Nanobody substitutions against a DRTGG domain-containing protein

A glutamate projecting from an acidic helix marks the site on this target, a DRTGG domain-containing protein from Bacillota. Beside it lie leucine and isoleucine side chains and a strand with backbone groups available for hydrogen bonding. All structures and binding effects described here are inferred by computation, not observed in experiments.

Target sequence: MTVKEIVSLLHADILHTGAYLDTEINAAFGSDMMSDTLAYADSHTLLLTGLCTLQVLRTVEMLDIPVIVFVRGKIPSEDMLELAAETDTCILQTKMTMFNACGILYQAGLRGGEHHG

Starting nanobody: EVQLVESGGGVVQPGGSLRLSCAASGFTSNPYIMYWYRQAAGIERELIASILPRGAASYVDSVKGRFTISRDNSENTMYLQMNSLRAEDTGLYYCAAFPYDGDYYDDNDHQTYWGQGTLVTVSS

Each variant is made from and compared with the parent, the best design so far.

What does H110T do in the binder's CDR3? It is predicted to diminish binding. H110 rests against target I75, and threonine may be too small to replace its ring. The variant cannot be placed reliably on the target, so its contacts are unknown.

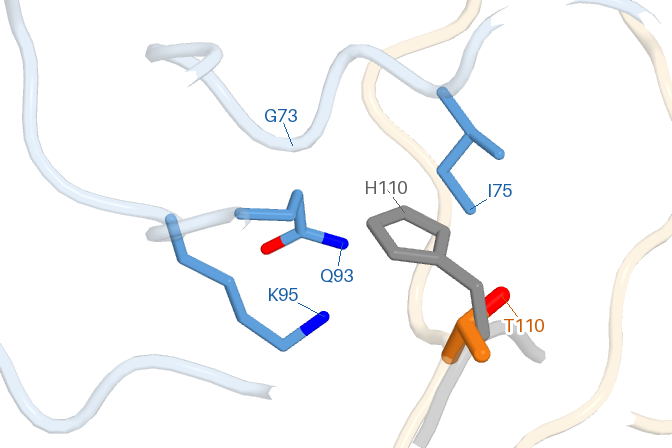
H110T near target I75 and K95, with the old side chain gray, the new one orange and target residues blue. Here and below, any dashes link polar atoms that lie close in one sampled model; a bond that most other predictions lack is treated as absent in the text.

How does H110I fare? Predicted binding diminishes here too. Isoleucine might seem a natural partner for target I75, but again no dependable pose emerges. Both results suggest that histidine's flat shape or polar ring matters, and the starting design remains the parent.

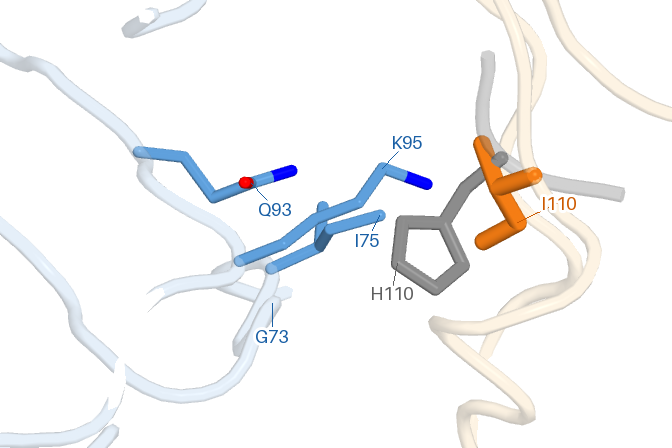
H110I with target G73, I75, Q93 and K95.

What follows from Y100L in CDR3? It is predicted to boost binding and becomes the parent. Tyrosine spreads across target I75, E78 and L81, whereas leucine settles against L81 alone, and binder R54 also stops packing against target E78. A compact nonpolar side chain may fit this spot better despite touching less.

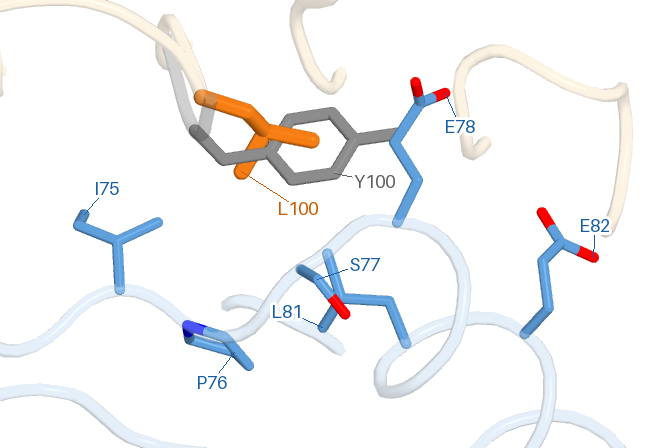
Y100L with target I75, E78 and L81.

What happens with P31N/A56V, in CDR1 and CDR2? The pair is predicted to boost binding greatly, and both substitutions are carried forward. Binder P31 lies against target E78, which asparagine only grazes. Binder A56 hardly reaches target E82 and A85, while the larger valine packs against E82.

Binder R54 also trades its packing against target E82 for a salt bridge, and gains packing and a backbone hydrogen bond with target E78. A closer fit to the acidic helix is a plausible cause, but neither substitution can be credited alone.

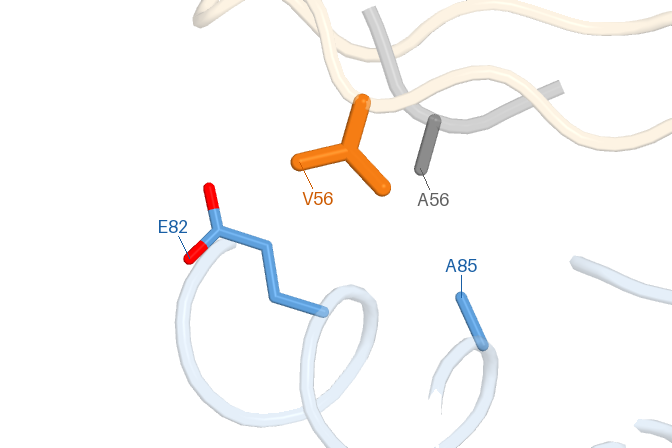
A56V with target E82 and A85.

What is the effect of Y35I/R54H, also in CDR1 and CDR2? Predicted binding diminishes sharply, so the parent stays. Binder Y35 hydrogen bonds to the backbone of target I14, while isoleucine merely brushes target K4 and L21. Binder R54 forms salt bridges with target E78, D79 and E82, while the shorter, mostly neutral histidine holds no lasting contact. The nanobody also sits differently, and either substitution or both could be responsible.

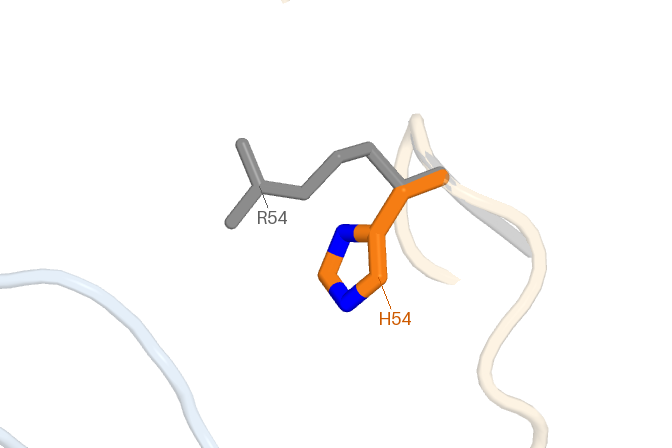
R54H, with the old binder laid onto the new pose and no target residue near enough to draw.

Does Q111Y in CDR3 make a difference? It is predicted to boost binding and joins the parent. Glutamine only skims target K95, and tyrosine only skims target D13 and K95, so the contacts do not explain the gain.

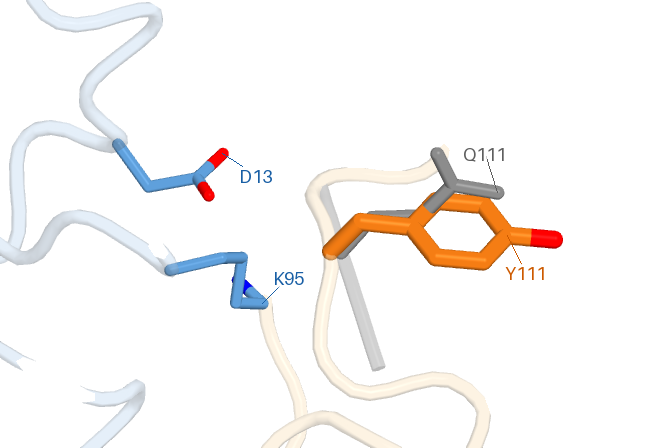
Q111Y with target D13 and K95.

How does CDR2 respond to S58K? The substitution is predicted to diminish binding greatly and is dropped. Serine hydrogen bonds to target H16, and a long, charged lysine probably cannot do so in the same space. That reading is tentative because the variant has no reliable pose.

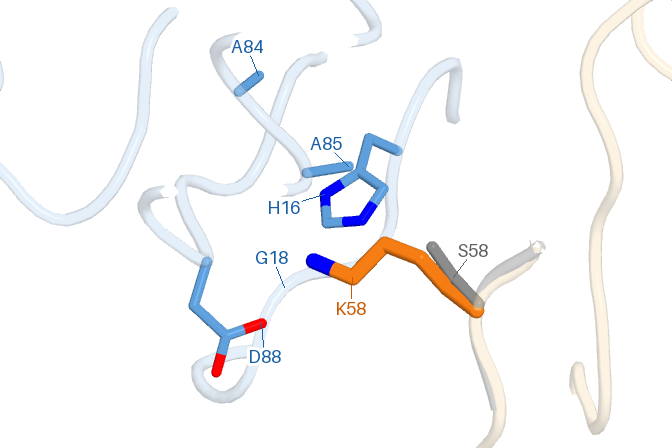
S58K laid onto the parent's pose, with target H16, A85 and D88.

What comes of G102V in CDR3? Binding is predicted to diminish, and glycine stays. It lightly touches target I75, whereas valine finds no consistent partner. Glycine may allow a loop shape that a branched residue resists.

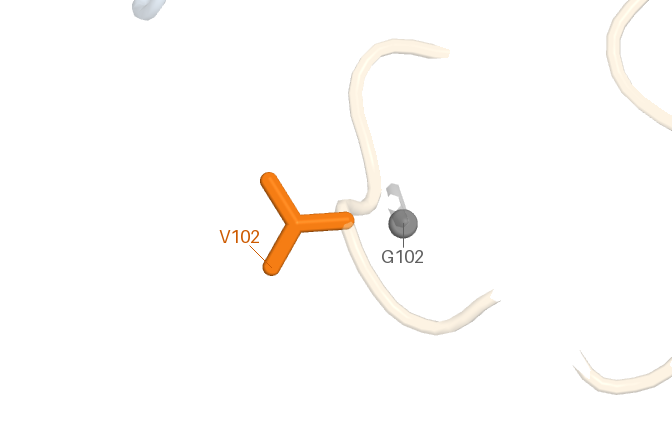
G102V, with no target residue near enough to draw.

What does L52Y do in CDR2? It is predicted to diminish binding severely and is not kept. Leucine nestles against target E78, L81 and E82. Tyrosine retains L81 and E82 and adds a hydrogen bond to the backbone of target L15, but loses E78. The new bond apparently cannot offset a poorer fit against the helix.

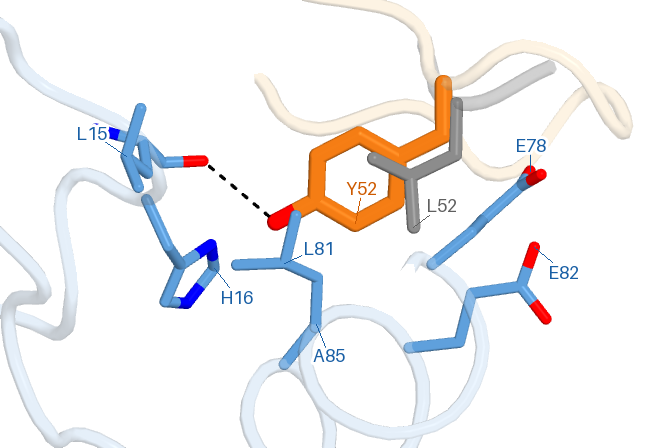
L52Y with target L15, E78, L81 and E82.

How does Y105D in CDR3 compare? Predicted binding is about the same, and the parent stands. Tyrosine scarcely meets target R72, and aspartate makes no stable contact despite being opposite in charge to that arginine. The position seems peripheral.

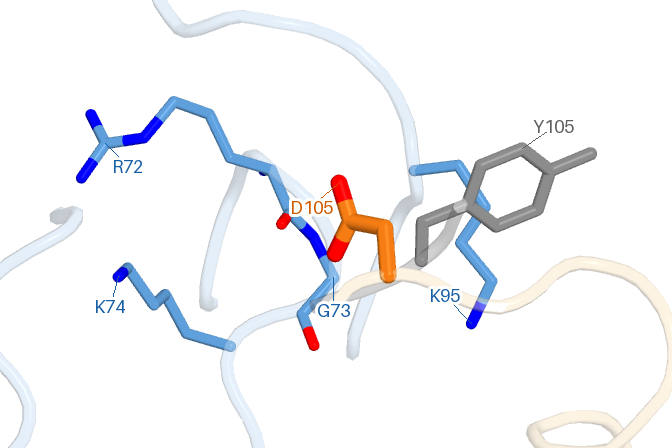
Y105D with target R72, K74 and K95.

What results from I33M in CDR1? It is expected to diminish binding, so isoleucine remains. Both side chains lie against target L15, and methionine also reaches target L81. The added contact does not account for the loss, though ordering a more flexible side chain may carry a cost.

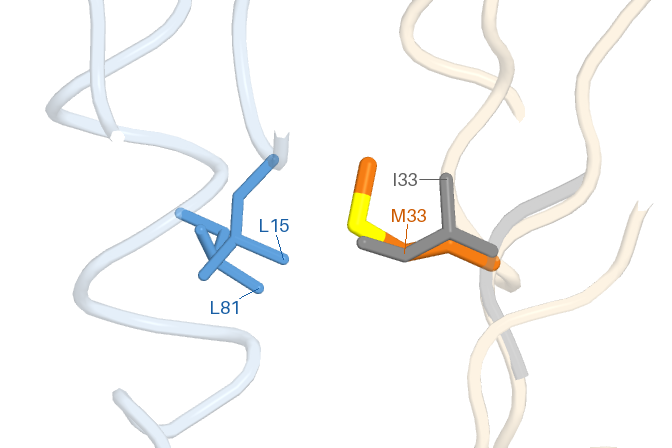
I33M with target L15 and L81.

And Y104D in CDR3? It leaves predicted binding essentially unchanged and is not adopted. Tyrosine grazes target R72 and G73, while aspartate packs against target K74 and hydrogen bonds to the backbone of target I75. The cost of drawing a charged group out of water may cancel those gains.

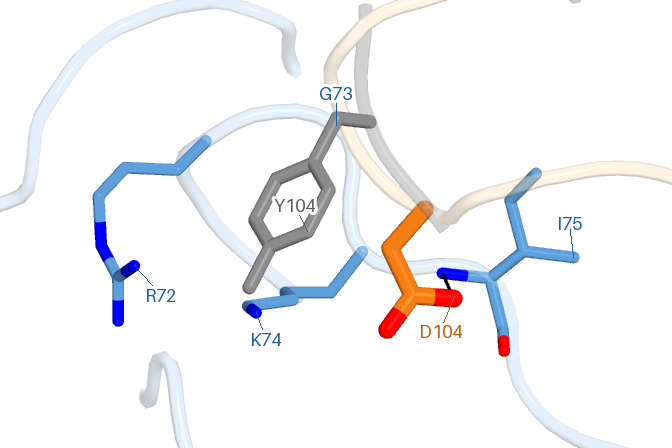
Y104D with target R72, G73, K74 and I75.

What happens with L100V in CDR3? Modelled binding diminishes, and leucine is retained. The shorter valine contacts target I75 instead of L81. Leucine's advantage may lie in reaching L81 without the bulk of tyrosine.

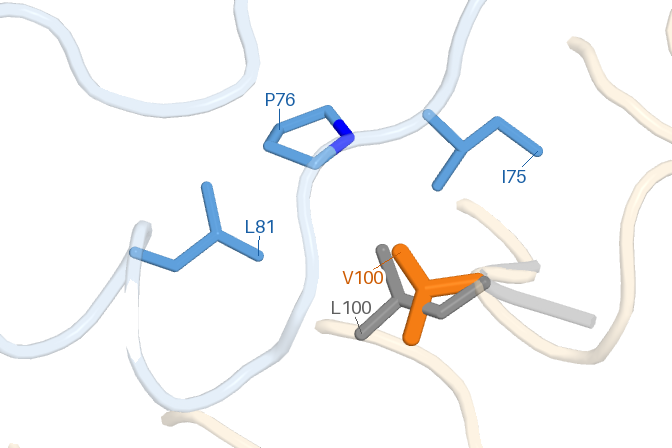
L100V with target I75, P76 and L81.

How does L52I fare in CDR2? It is predicted to diminish binding greatly and is set aside. Isoleucine meets target E78, L81 and E82 just as leucine does, so the contacts offer no explanation. Taken with L52Y, the result suggests that this position depends on leucine's particular shape.

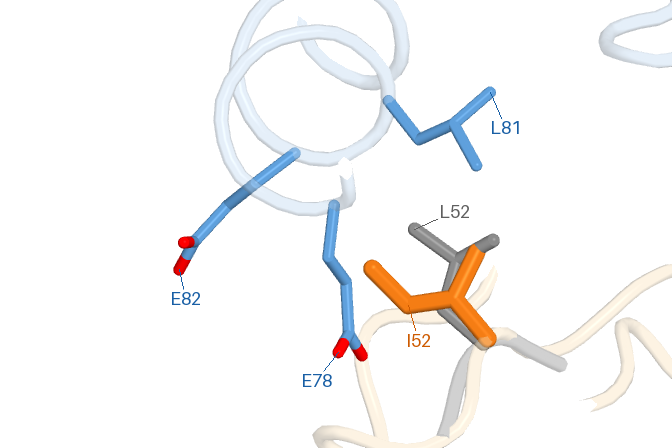
L52I with target E78, L81 and E82.

What does L100R bring to CDR3? Predicted binding diminishes steeply, leaving the parent in place. Arginine gives up target L81, lies along target I75, S77 and E78, and hydrogen bonds to the backbone of target P76. As with valine, losing L81 may hurt, and here the added charge finds no salt bridge to compensate.

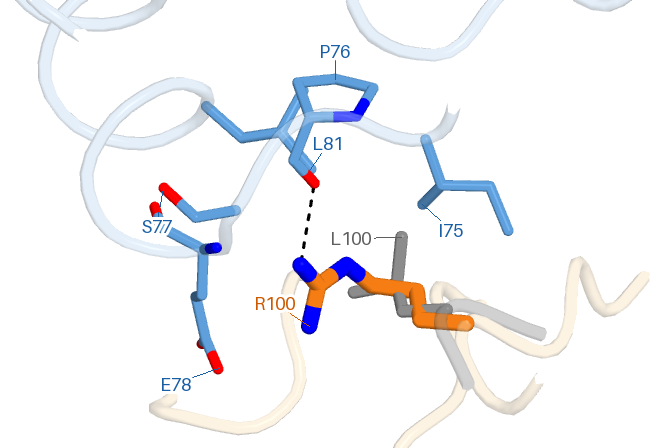
L100R with target I75, P76, S77, E78 and L81.

What is the effect of P53V in CDR2? It is predicted to diminish binding, and proline stays. Both residues rest against target E78, and binder D107 even gains contact with target K95. The contacts leave the loss unexplained, but proline's rigidity may help position its neighbors L52 and R54.

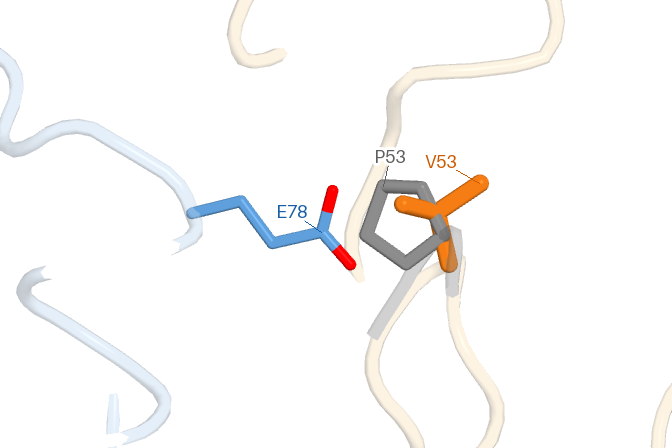
P53V with target E78.

The best design overall carries P31N/A56V/Y100L/Q111Y. Together these substitutions are predicted to boost binding greatly over the start, although confidence in the modelled interface is only moderate.

Final nanobody: EVQLVESGGGVVQPGGSLRLSCAASGFTSNNYIMYWYRQAAGIERELIASILPRGVASYVDSVKGRFTISRDNSENTMYLQMNSLRAEDTGLYYCAAFPLDGDYYDDNDHYTYWGQGTLVTVSS

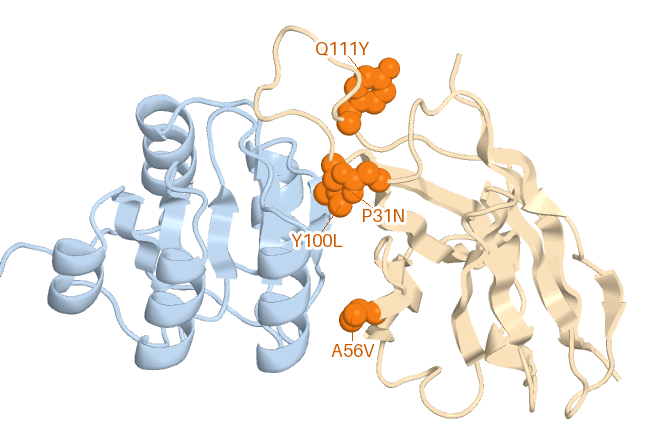
The final complex, with the target pale blue, the binder pale orange and side chains that differ from the start as orange spheres.

Against this target, the predictions favor a CDR2 fitted to the acidic helix: leucine at binder position 52, proline at 53, and an arginine at 54 that pairs with target E78, D79 and E82. Valine at 56 is favored in company with asparagine at 31. Along the target's strand, binder I33 and F98 cover target L15, while binder Y35, S58 and T112 supply hydrogen bonds to target I14, H16 and D13, respectively. In CDR3, the predictions favor leucine at 100 against target L81, histidine at 110 against target I75, glycine at 102 and, for unclear reasons, tyrosine at 111. Aspartate is tolerated at either 104 or 105.

The predictions weigh most heavily against reshaping binder L52, placing long positive side chains at 58 or 100, and giving up Y35 and R54 together. They appear to favor a well-fitted side chain over one that simply touches more of the target.